# Side-chain changes in a nanobody designed against a DDE-type integrase/transposase/recombinase

The target was a DDE-type integrase/transposase/recombinase from Lactobacillaceae, possibly a single domain of the protein.

Target sequence: HLHDLSGVWQTDITYIQLTNHKWVYLATVLDPEKRKVLGYKIGNTRTAELATSALQMALDKHRKPLIIHSDMGSQYTSAEFNIKCQNYGLKHSYSLKGHPYDNG

Starting nanobody, numbered sequentially along the chain: QVQLQESGGGLVQPGGSLRLSCAASGSTFNVPLMGWYRQPPGKQREWVATIFSNILNLYADSVKGRFAISRDNAKNTVYLQMNDLKPEDTAVYYCNAKHRRSDSWGQGTQVTVSS

Predicted complex (target, then binder):
Amino acid sequence: HLHDLSGVWQTDITYIQLTNHKWVYLATVLDPEKRKVLGYKIGNTRTAELATSALQMALDKHRKPLIIHSDMGSQYTSAEFNIKCQNYGLKHSYSLKGHPYDNG
Amino acid sequence: QVQLQESGGGLVQPGGSLRLSCAASGSTFNVPLMGWYRQPPGKQREWVATIFSNILNLYADSVKGRFAISRDNAKNTVYLQMNDLKPEDTAVYYCNAKHRRSDSWGQGTQVTVSS
Repeated sequence: HLHDLSGVWQTDITYIQLTNHKWVYLATVLDPEKRKVLGYKIGNTRTAELATSALQMALDKHRKPLIIHSDMGSQYTSAEFNIKCQNYGLKHSYSLKGHPYDNG
Repeated sequence: QVQLQESGGGLVQPGGSLRLSCAASGSTFNVPLMGWYRQPPGKQREWVATIFSNILNLYADSVKGRFAISRDNAKNTVYLQMNDLKPEDTAVYYCNAKHRRSDSWGQGTQVTVSS
């Protein structure tokens, strides 16, 4: 039984390019140990709201982690995202800027 | 890294169906974000469909209602069911697995729709 091993979630925003000039953004929250998607949100803009929506979906369905980990993108350094982390008692950990593989 | 191999292409008449498969190897887990692209003769590669985990399927407007993407995580395989095929669907179809740092691509499988 592995129900107590999830203490860290990873969150990220990626994009899916649909045409040369059109894409959508996908925010995800992932359990890195289980390689399992816990939450997601798709949208037309790369915003803090996209990030918090994905996190909220994960929190609604799963027991909260100790740590949420992200890169230093503006959506994750925003007040909106960090207030949500504070409200749930989550520690927010960052990858080093310029090292995208640290947030795998 | 992840290696992708497409299969299931061929020659089919308009209105026909084909099912493409994309088998993934070289990894111990399924990549959550996978998809299909196609390159028509003399044209640039274009997006066809994306599957995110087993949760979300997205389609190009030109194939909505005719194509269905799916996956079987036990087999590490992604599928593209193509129905009501049209001559404009003729292309080399490529499987893609999207990683944060890079993409993995298959070799492609030819689909030809002609009478």

All structures and binding outcomes described here were computed, and none was measured.

## The binder's loops and the target's strands

The first mutant changed F to Y at position 52 and R to S at position 100. In the binder, F52 had rested on target L26, T28, V37 and Y40, while R100 had formed salt bridges with target D12 and D71. Predicted binding was essentially unchanged, and the starting design remained the running best. In a shifted pose, Y52 hydrogen-bonded to target T28, and S100 only grazed target P100. A gain may have offset a loss.

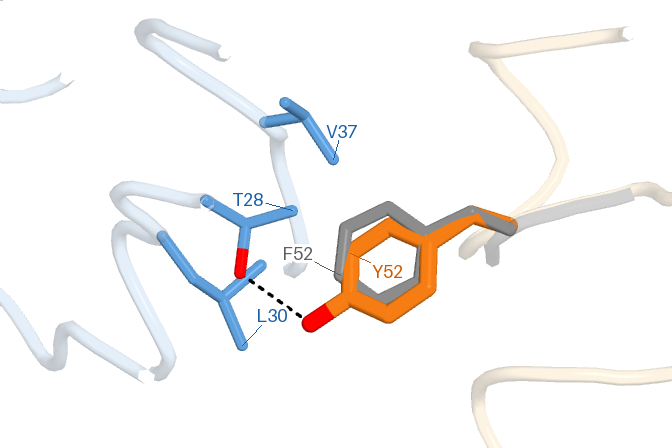
F to Y at position 52 near target T28, L30 and V37, with the old binder overlaid on the new pose (old side chain gray, new orange, target blue). Dashes in these pictures mark polar contacts in a single prediction; the text goes by what most predictions agree on, which may be fewer bonds.

The next mutant paired that change at position 52 with P to K at position 32, where proline had touched target V37. Predicted binding was stronger, and this became the running best. Y52 lay against target L26, T28 and V37 and hydrogen-bonded to T28, whereas K32 merely brushed the target. Tyrosine plausibly suited this mix of greasy and hydroxyl side chains, although neither change was isolated.

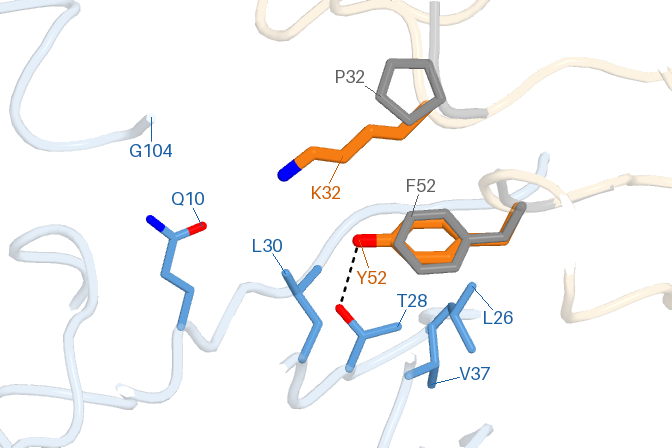
F to Y at position 52 and P to K at position 32 near target L26, T28, V37 and G104, with the old binder overlaid on the new pose.

Y to F at position 52 was then combined with L to H at position 58 and R to S at position 100. Binder Y52 had held its bond to target T28, L58 had touched target I42, and R100 no longer had a steady partner. Predicted binding was much weaker, with no reliable pose. Since the other changes had appeared in viable designs, polar histidine beside target I42 was the likeliest cause.

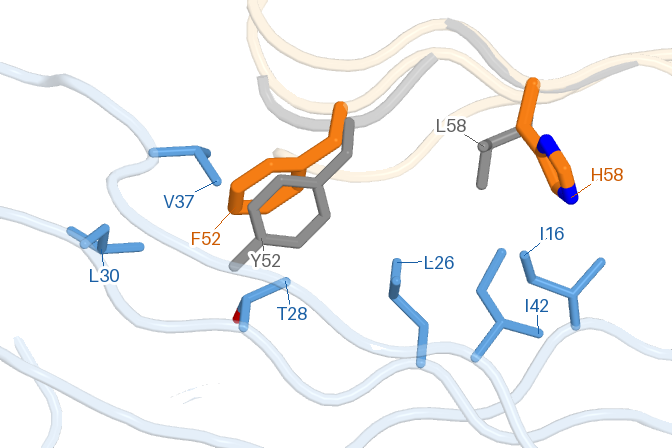
Y to F at position 52 and L to H at position 58, overlaid on the earlier pose near target T28, V37 and I42.

Another mutant changed T to S at position 50, which had contacted target I16, and Y to S at position 52, over target L26, T28 and V37. Predicted binding weakened. The serines hardly reached target I16 and V37, suggesting that they were too small to cover this surface.

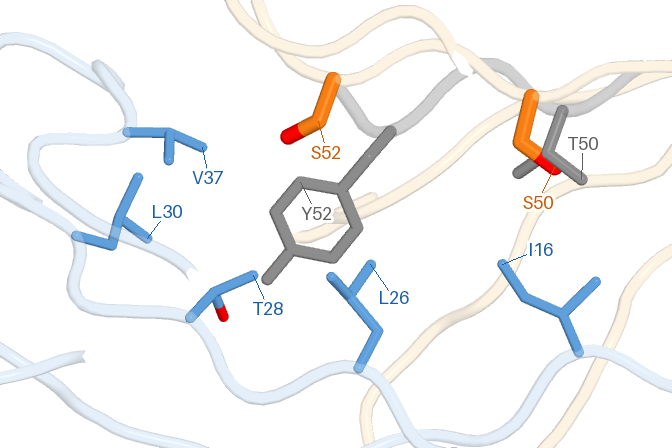
T to S at position 50 and Y to S at position 52 near target I16, T28 and V37.

S to L at position 53 came with I to L at position 55. The serine had lacked a steady contact, and the isoleucine had lain on target K36 and V37. The pair gave stronger predicted binding and was carried forward. Binder L55 now also reached target R35, and L53 grazed target L30. Extra nonpolar burial, including against the carbon stems of the target's basic residues, may have helped.

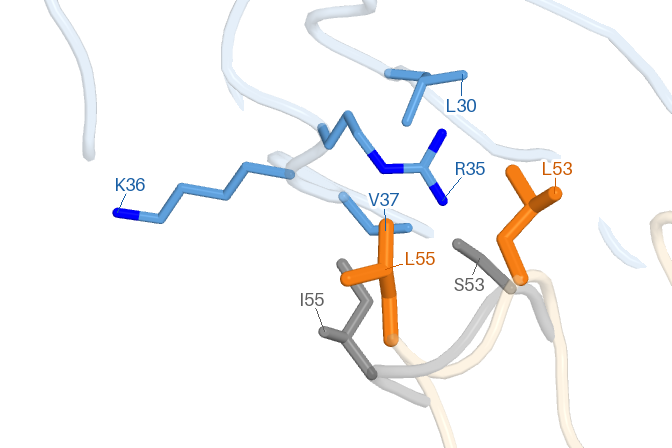
S to L at position 53 and I to L at position 55 near target L30, R35, K36 and V37.

## CDR3 and the surface around target T28

S to V at position 102 and D to N at position 103 replaced a binder serine with no steady contact and an aspartate that skimmed target Y15. Predicted binding stayed level, and the running best was retained. The contacts stayed as sparse as before, as expected at the margin of an interface.

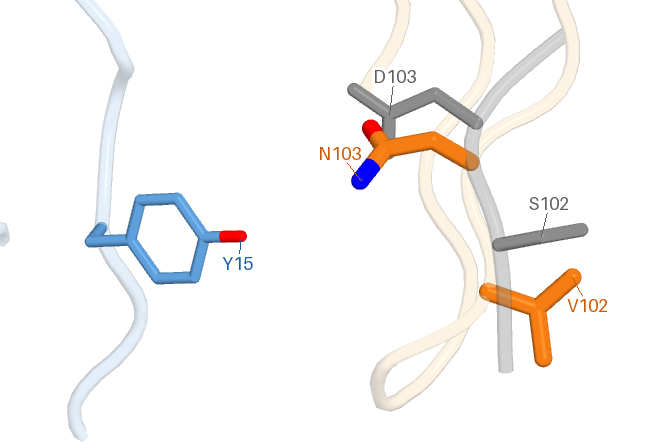
S to V at position 102 and D to N at position 103 near target Y15.

The following mutant changed Y to T at position 52, L to Q at position 55 and K to I at position 98. The old residues had touched target T28 and V37, target R35 to V37, and target Y15, respectively. Predicted binding fell sharply, and no pose could be trusted. Less hydrophobic cover from CDR2 may have contributed, but the changes could not be separated.

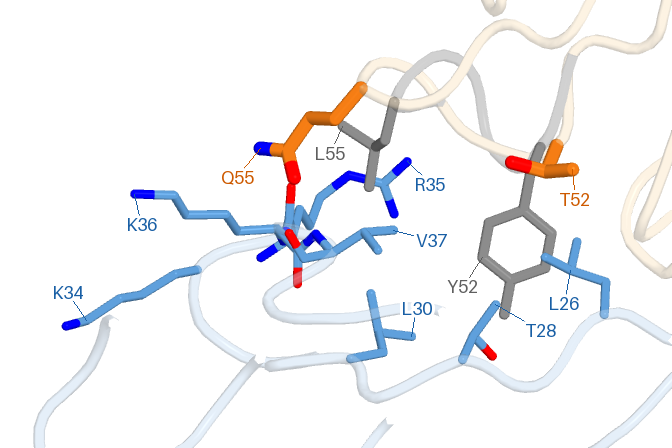
Y to T at position 52 and L to Q at position 55, overlaid on the earlier pose near target T28, R35, K36 and V37.

L to E at position 33, Y to K at position 52 and L to F at position 53 came next. The old residues had lain on target T14, on target T28 and V37, and lightly on target L30, respectively. Much weaker binding was predicted. Binder E33 hydrogen-bonded to target T14, K52 paired with target D12, and F53 met target L30 and R35. However, the pose moved, parting binder Y37 from target Q17 and binder T50 from target I16. The new contacts apparently did not repay that disruption.

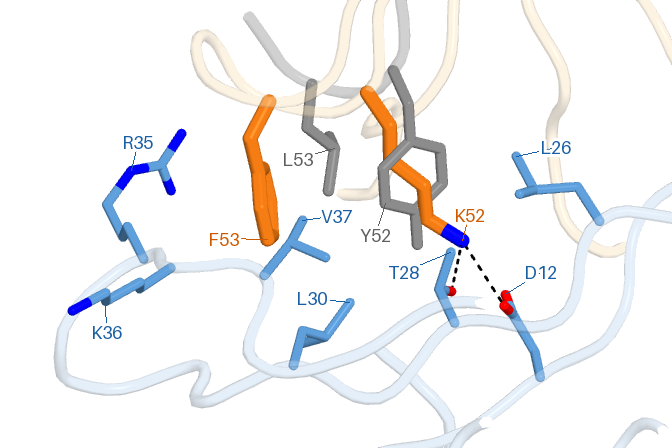
Y to K at position 52 and L to F at position 53 near target D12, T28, L30 and R35.

A further mutant changed L to Y at position 58, against target L26 and I42, and K to M at position 98, against target Y15. Predicted binding was far weaker, and the complex could not be placed with confidence. Tyrosine may have crowded a site that fitted leucine, though the lost lysine charge could also have mattered.

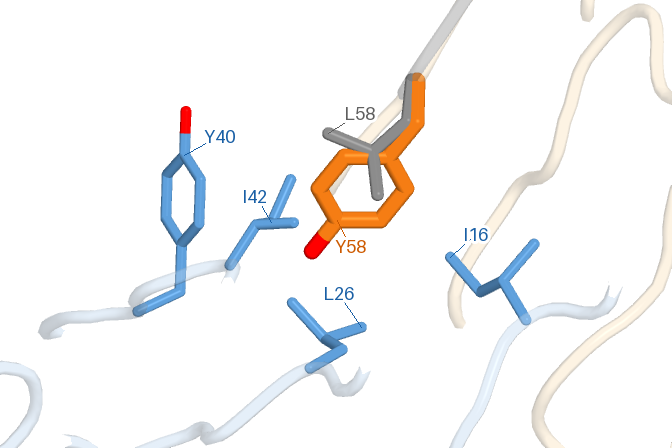
L to Y at position 58, overlaid on the earlier pose near target L26, Y40 and I42.

## CDR1, CDR2 and the stretch from target R35 to Y40

T to L at position 28, F to S at position 29 and N to G at position 54 all replaced binder residues then lacking steady target contacts. Predicted binding strengthened, making this the running best. The new residues also stayed clear of the target, but binder K32 gained a salt bridge to target D12, Y52 regained target L26, and L56 reached target V37. The effect was presumably indirect, perhaps through loop shape.

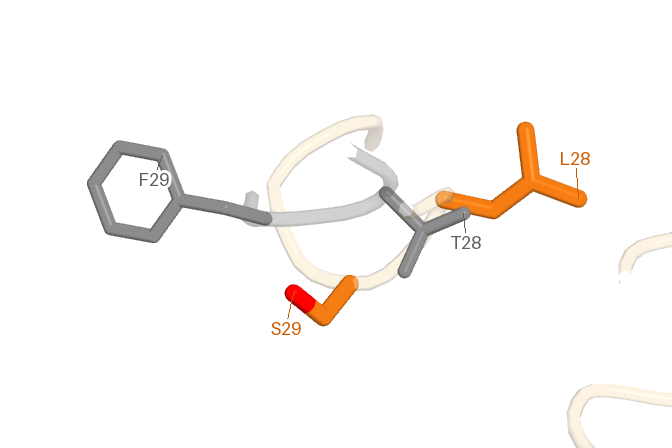
T to L at position 28 and F to S at position 29, with no target residue close enough to be drawn.

The next mutant changed L to R at position 55, L to F at position 56 and K to Q at position 98. Binder L55 had covered target R35 to V37, L56 had touched target V37 and Y40, and K98 had hydrogen-bonded to target Y15. The result was much weaker predicted binding. F56 kept its partners and Q98 bonded to target T14 and the Y15 backbone, but R55 traded its packing for a bond to the target K34 backbone. Arginine was probably a poor match for this basic stretch.

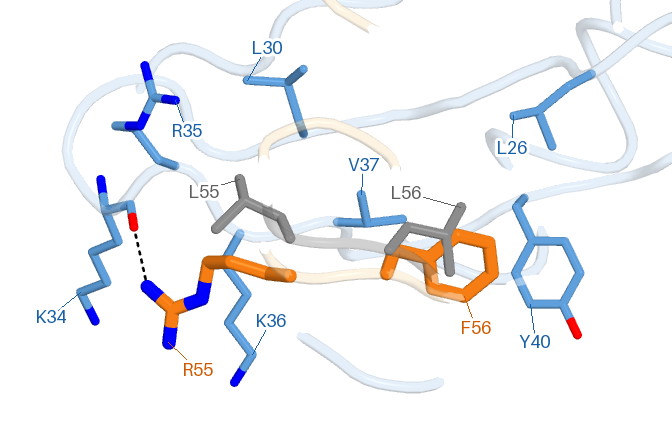
L to R at position 55 and L to F at position 56 near target K34, R35, K36, V37 and Y40.

## CDR3 beside target Y15 and Y101

H to R at position 99 and R to G at position 100 replaced a binder histidine with no steady partner and an arginine lying on target Y101. Predicted binding hardly moved, so the running best stood. Neither new residue held a contact, implying that the packing on target Y101 was dispensable.

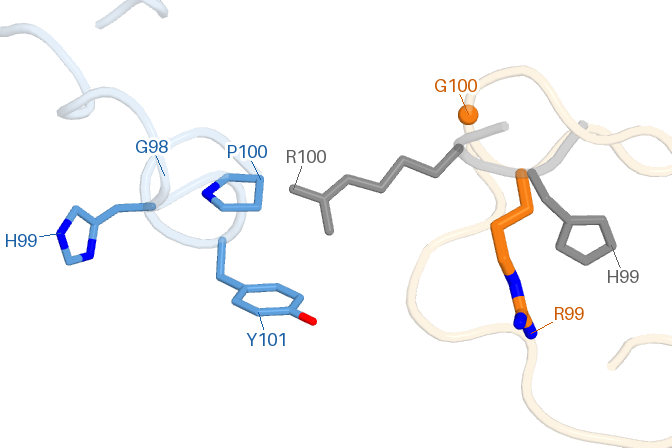
H to R at position 99 and R to G at position 100 near target P100 and Y101.

N to G at position 30, which had no steady contact, was tried with K to Q at position 98 and R to G at position 100, whose old residues had touched target Y15 and Y101, respectively. Predicted binding was comparable, and the mutant was not adopted. Binder Q98 hydrogen-bonded to the target Y15 backbone, so a neutral polar residue seemed able to replace lysine.

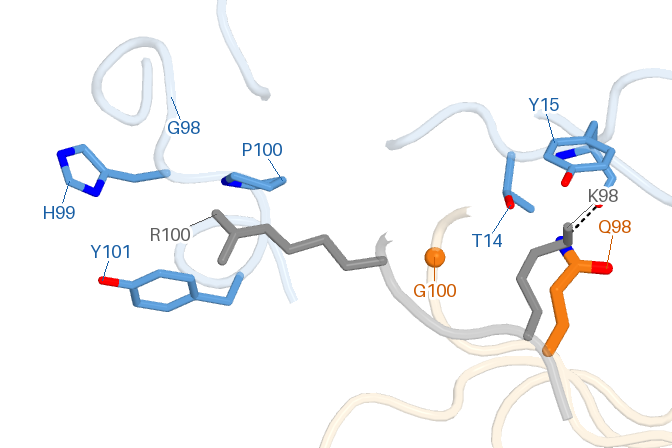
K to Q at position 98 and R to G at position 100 near target T14, Y15 and Y101.

K to Q at position 98, beside target Y15, was next paired with H to R at position 99, which had no steady partner. There was no appreciable change in predicted binding or replacement of the running best. Binder Q98 rested on target Y15 and bonded to its backbone. This tolerance suggested that the earlier loss with glutamine had arisen at position 55 or 56.

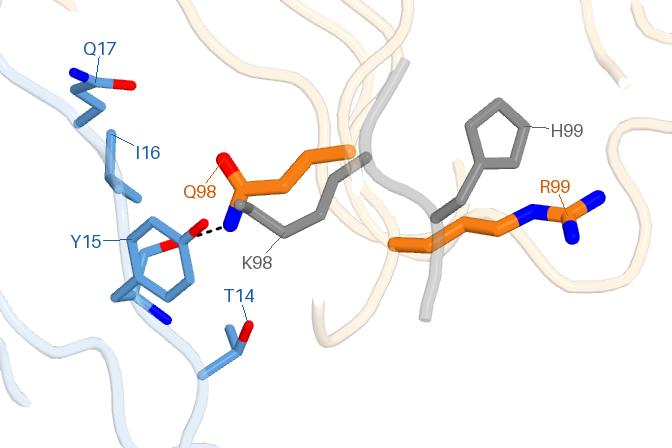
K to Q at position 98 and H to R at position 99 near target T14, Y15, I16 and Q17.

## The CDR2 hydrophobic patch and its neighbours

L to F at position 55, on target R35 to V37, accompanied D to H at position 103, which had no steady contact. Predicted binding was weaker. Binder F55 no longer reached target V37, and H103 hydrogen-bonded to target Y15 while K98 lost its own bond there. The salt bridge from binder K32 to target D12 also disappeared. Either change could have disturbed the fit.

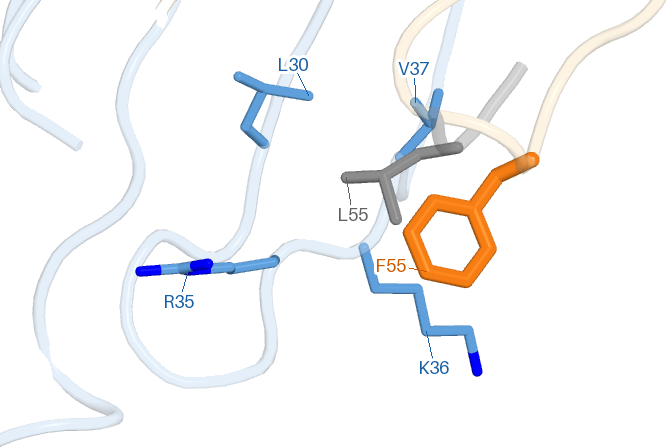
L to F at position 55 near target L30, R35, K36 and V37.

Another mutant changed L to Y at position 56, against target V37 and Y40, and R to V at position 100, against target Y101. Predicted binding dropped steeply, leaving no dependable pose. Because position 100 had tolerated other residues, the bulkier tyrosine was the more probable cause.

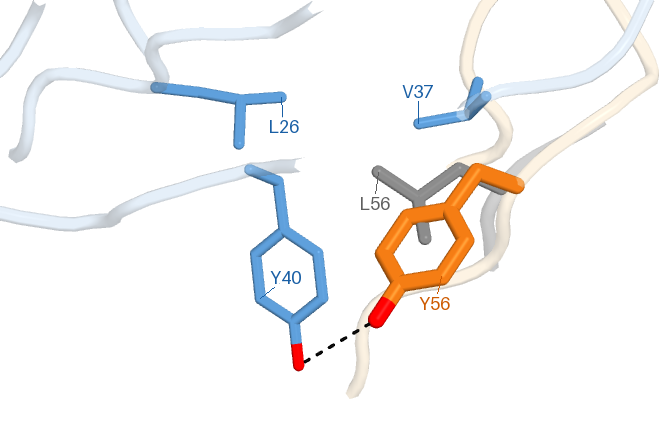
L to Y at position 56 near target L26, V37 and Y40.

Y to K at position 52, L to T at position 55 and K to R at position 98 followed. The old residues had touched target L26, T28 and V37, target R35 to V37, and target Y15, respectively. Predicted binding matched that of the running best, which was kept. Binder K52 lay along target T28 and V37 and paired with target D12, T55 hydrogen-bonded to the target V37 backbone, and R98 stayed on target Y15. Polar bonds may have compensated for lost packing, and lysine at 52 alone seemed unlikely to explain the earlier loss.

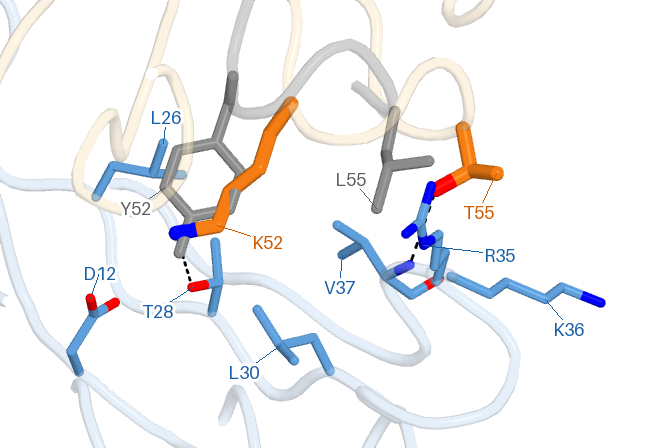
Y to K at position 52 and L to T at position 55 near target D12, T28, K36 and V37.

The next mutant changed Y to W at position 52, L to N at position 53 and D to N at position 103. Binder Y52 had covered target L26, T28 and V37, L53 had touched target L30, and D103 had no steady partner. Predicted binding was similar, and the running best remained. W52 lacked the hydrogen bond to target T28 but extended to L30, while the N53 backbone bonded to target R35. Broader packing may have made up for the missing hydroxyl.

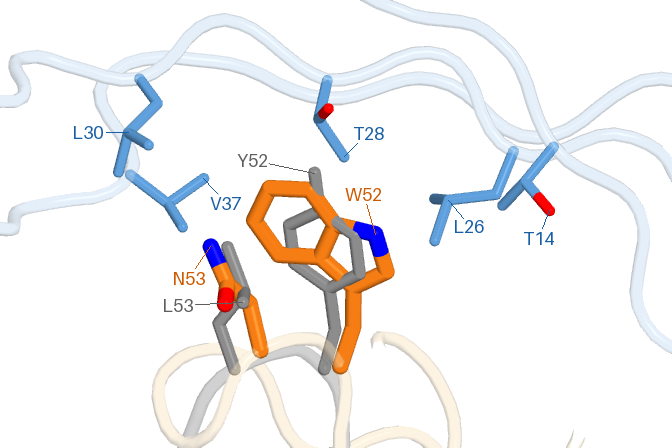
Y to W at position 52 and L to N at position 53 near target L26, T28, L30 and V37.

L to I at position 33, L to A at position 58 and D to E at position 103 were also combined. Binder L33 had touched target T14, L58 had lain on target L26, Y40 and I42, and D103 had no steady contact. Predicted binding was much weaker, and no credible pose emerged. Alanine probably left the hydrophobic site underfilled, although isoleucine may have shared the blame.

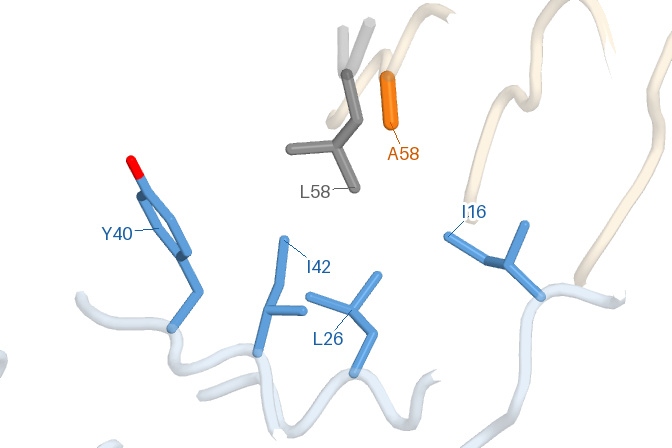
L to A at position 58, overlaid on the earlier pose near target I16, L26, Y40 and I42.

## What the predictions favored

The best design overall carried L28, S29, K32, Y52, L53, G54 and L55 as its changes. Its predicted binding was much stronger than the starting nanobody's, and its interface was modelled with moderate confidence.

Final sequence: QVQLQESGGGLVQPGGSLRLSCAASGSLSNVKLMGWYRQPPGKQREWVATIYLGLLNLYADSVKGRFAISRDNAKNTVYLQMNDLKPEDTAVYYCNAKHRRSDSWGQGTQVTVSS

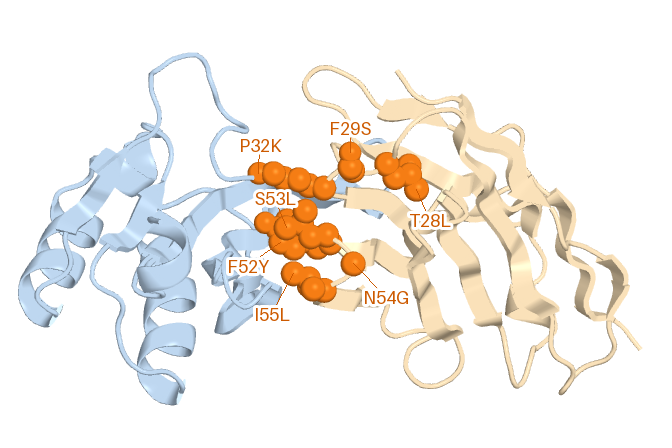
The final complex, with the target pale blue, the binder pale orange and side chains that differ from the start as orange spheres.

The predictions favored a largely hydrophobic CDR2 over the target's strands. Binder position 52 suited a side chain long enough to cover target T28 and V37: tyrosine was retained, and tryptophan and lysine were tolerated in some combinations. Leucine suited position 55 against target R35 to V37, position 56 against target V37 and Y40, and position 58 against target L26, Y40 and I42.

Around this patch, binder K32 paired with target D12, L33 touched target T14, and T50 met target I16. Position 98 accepted long polar side chains beside target Y15, while positions 99, 100 and 102 appeared permissive. Binder framework residues Y37, Q44 and W47 engaged target I16 to N20 but were never varied.

The predictions argued against replacing leucine at 56 or 58, and against small residues at 52, arginine, glutamine or phenylalanine at 55, and nonpolar residues at 98. Each of these cautions was an inference from mutants carrying several changes.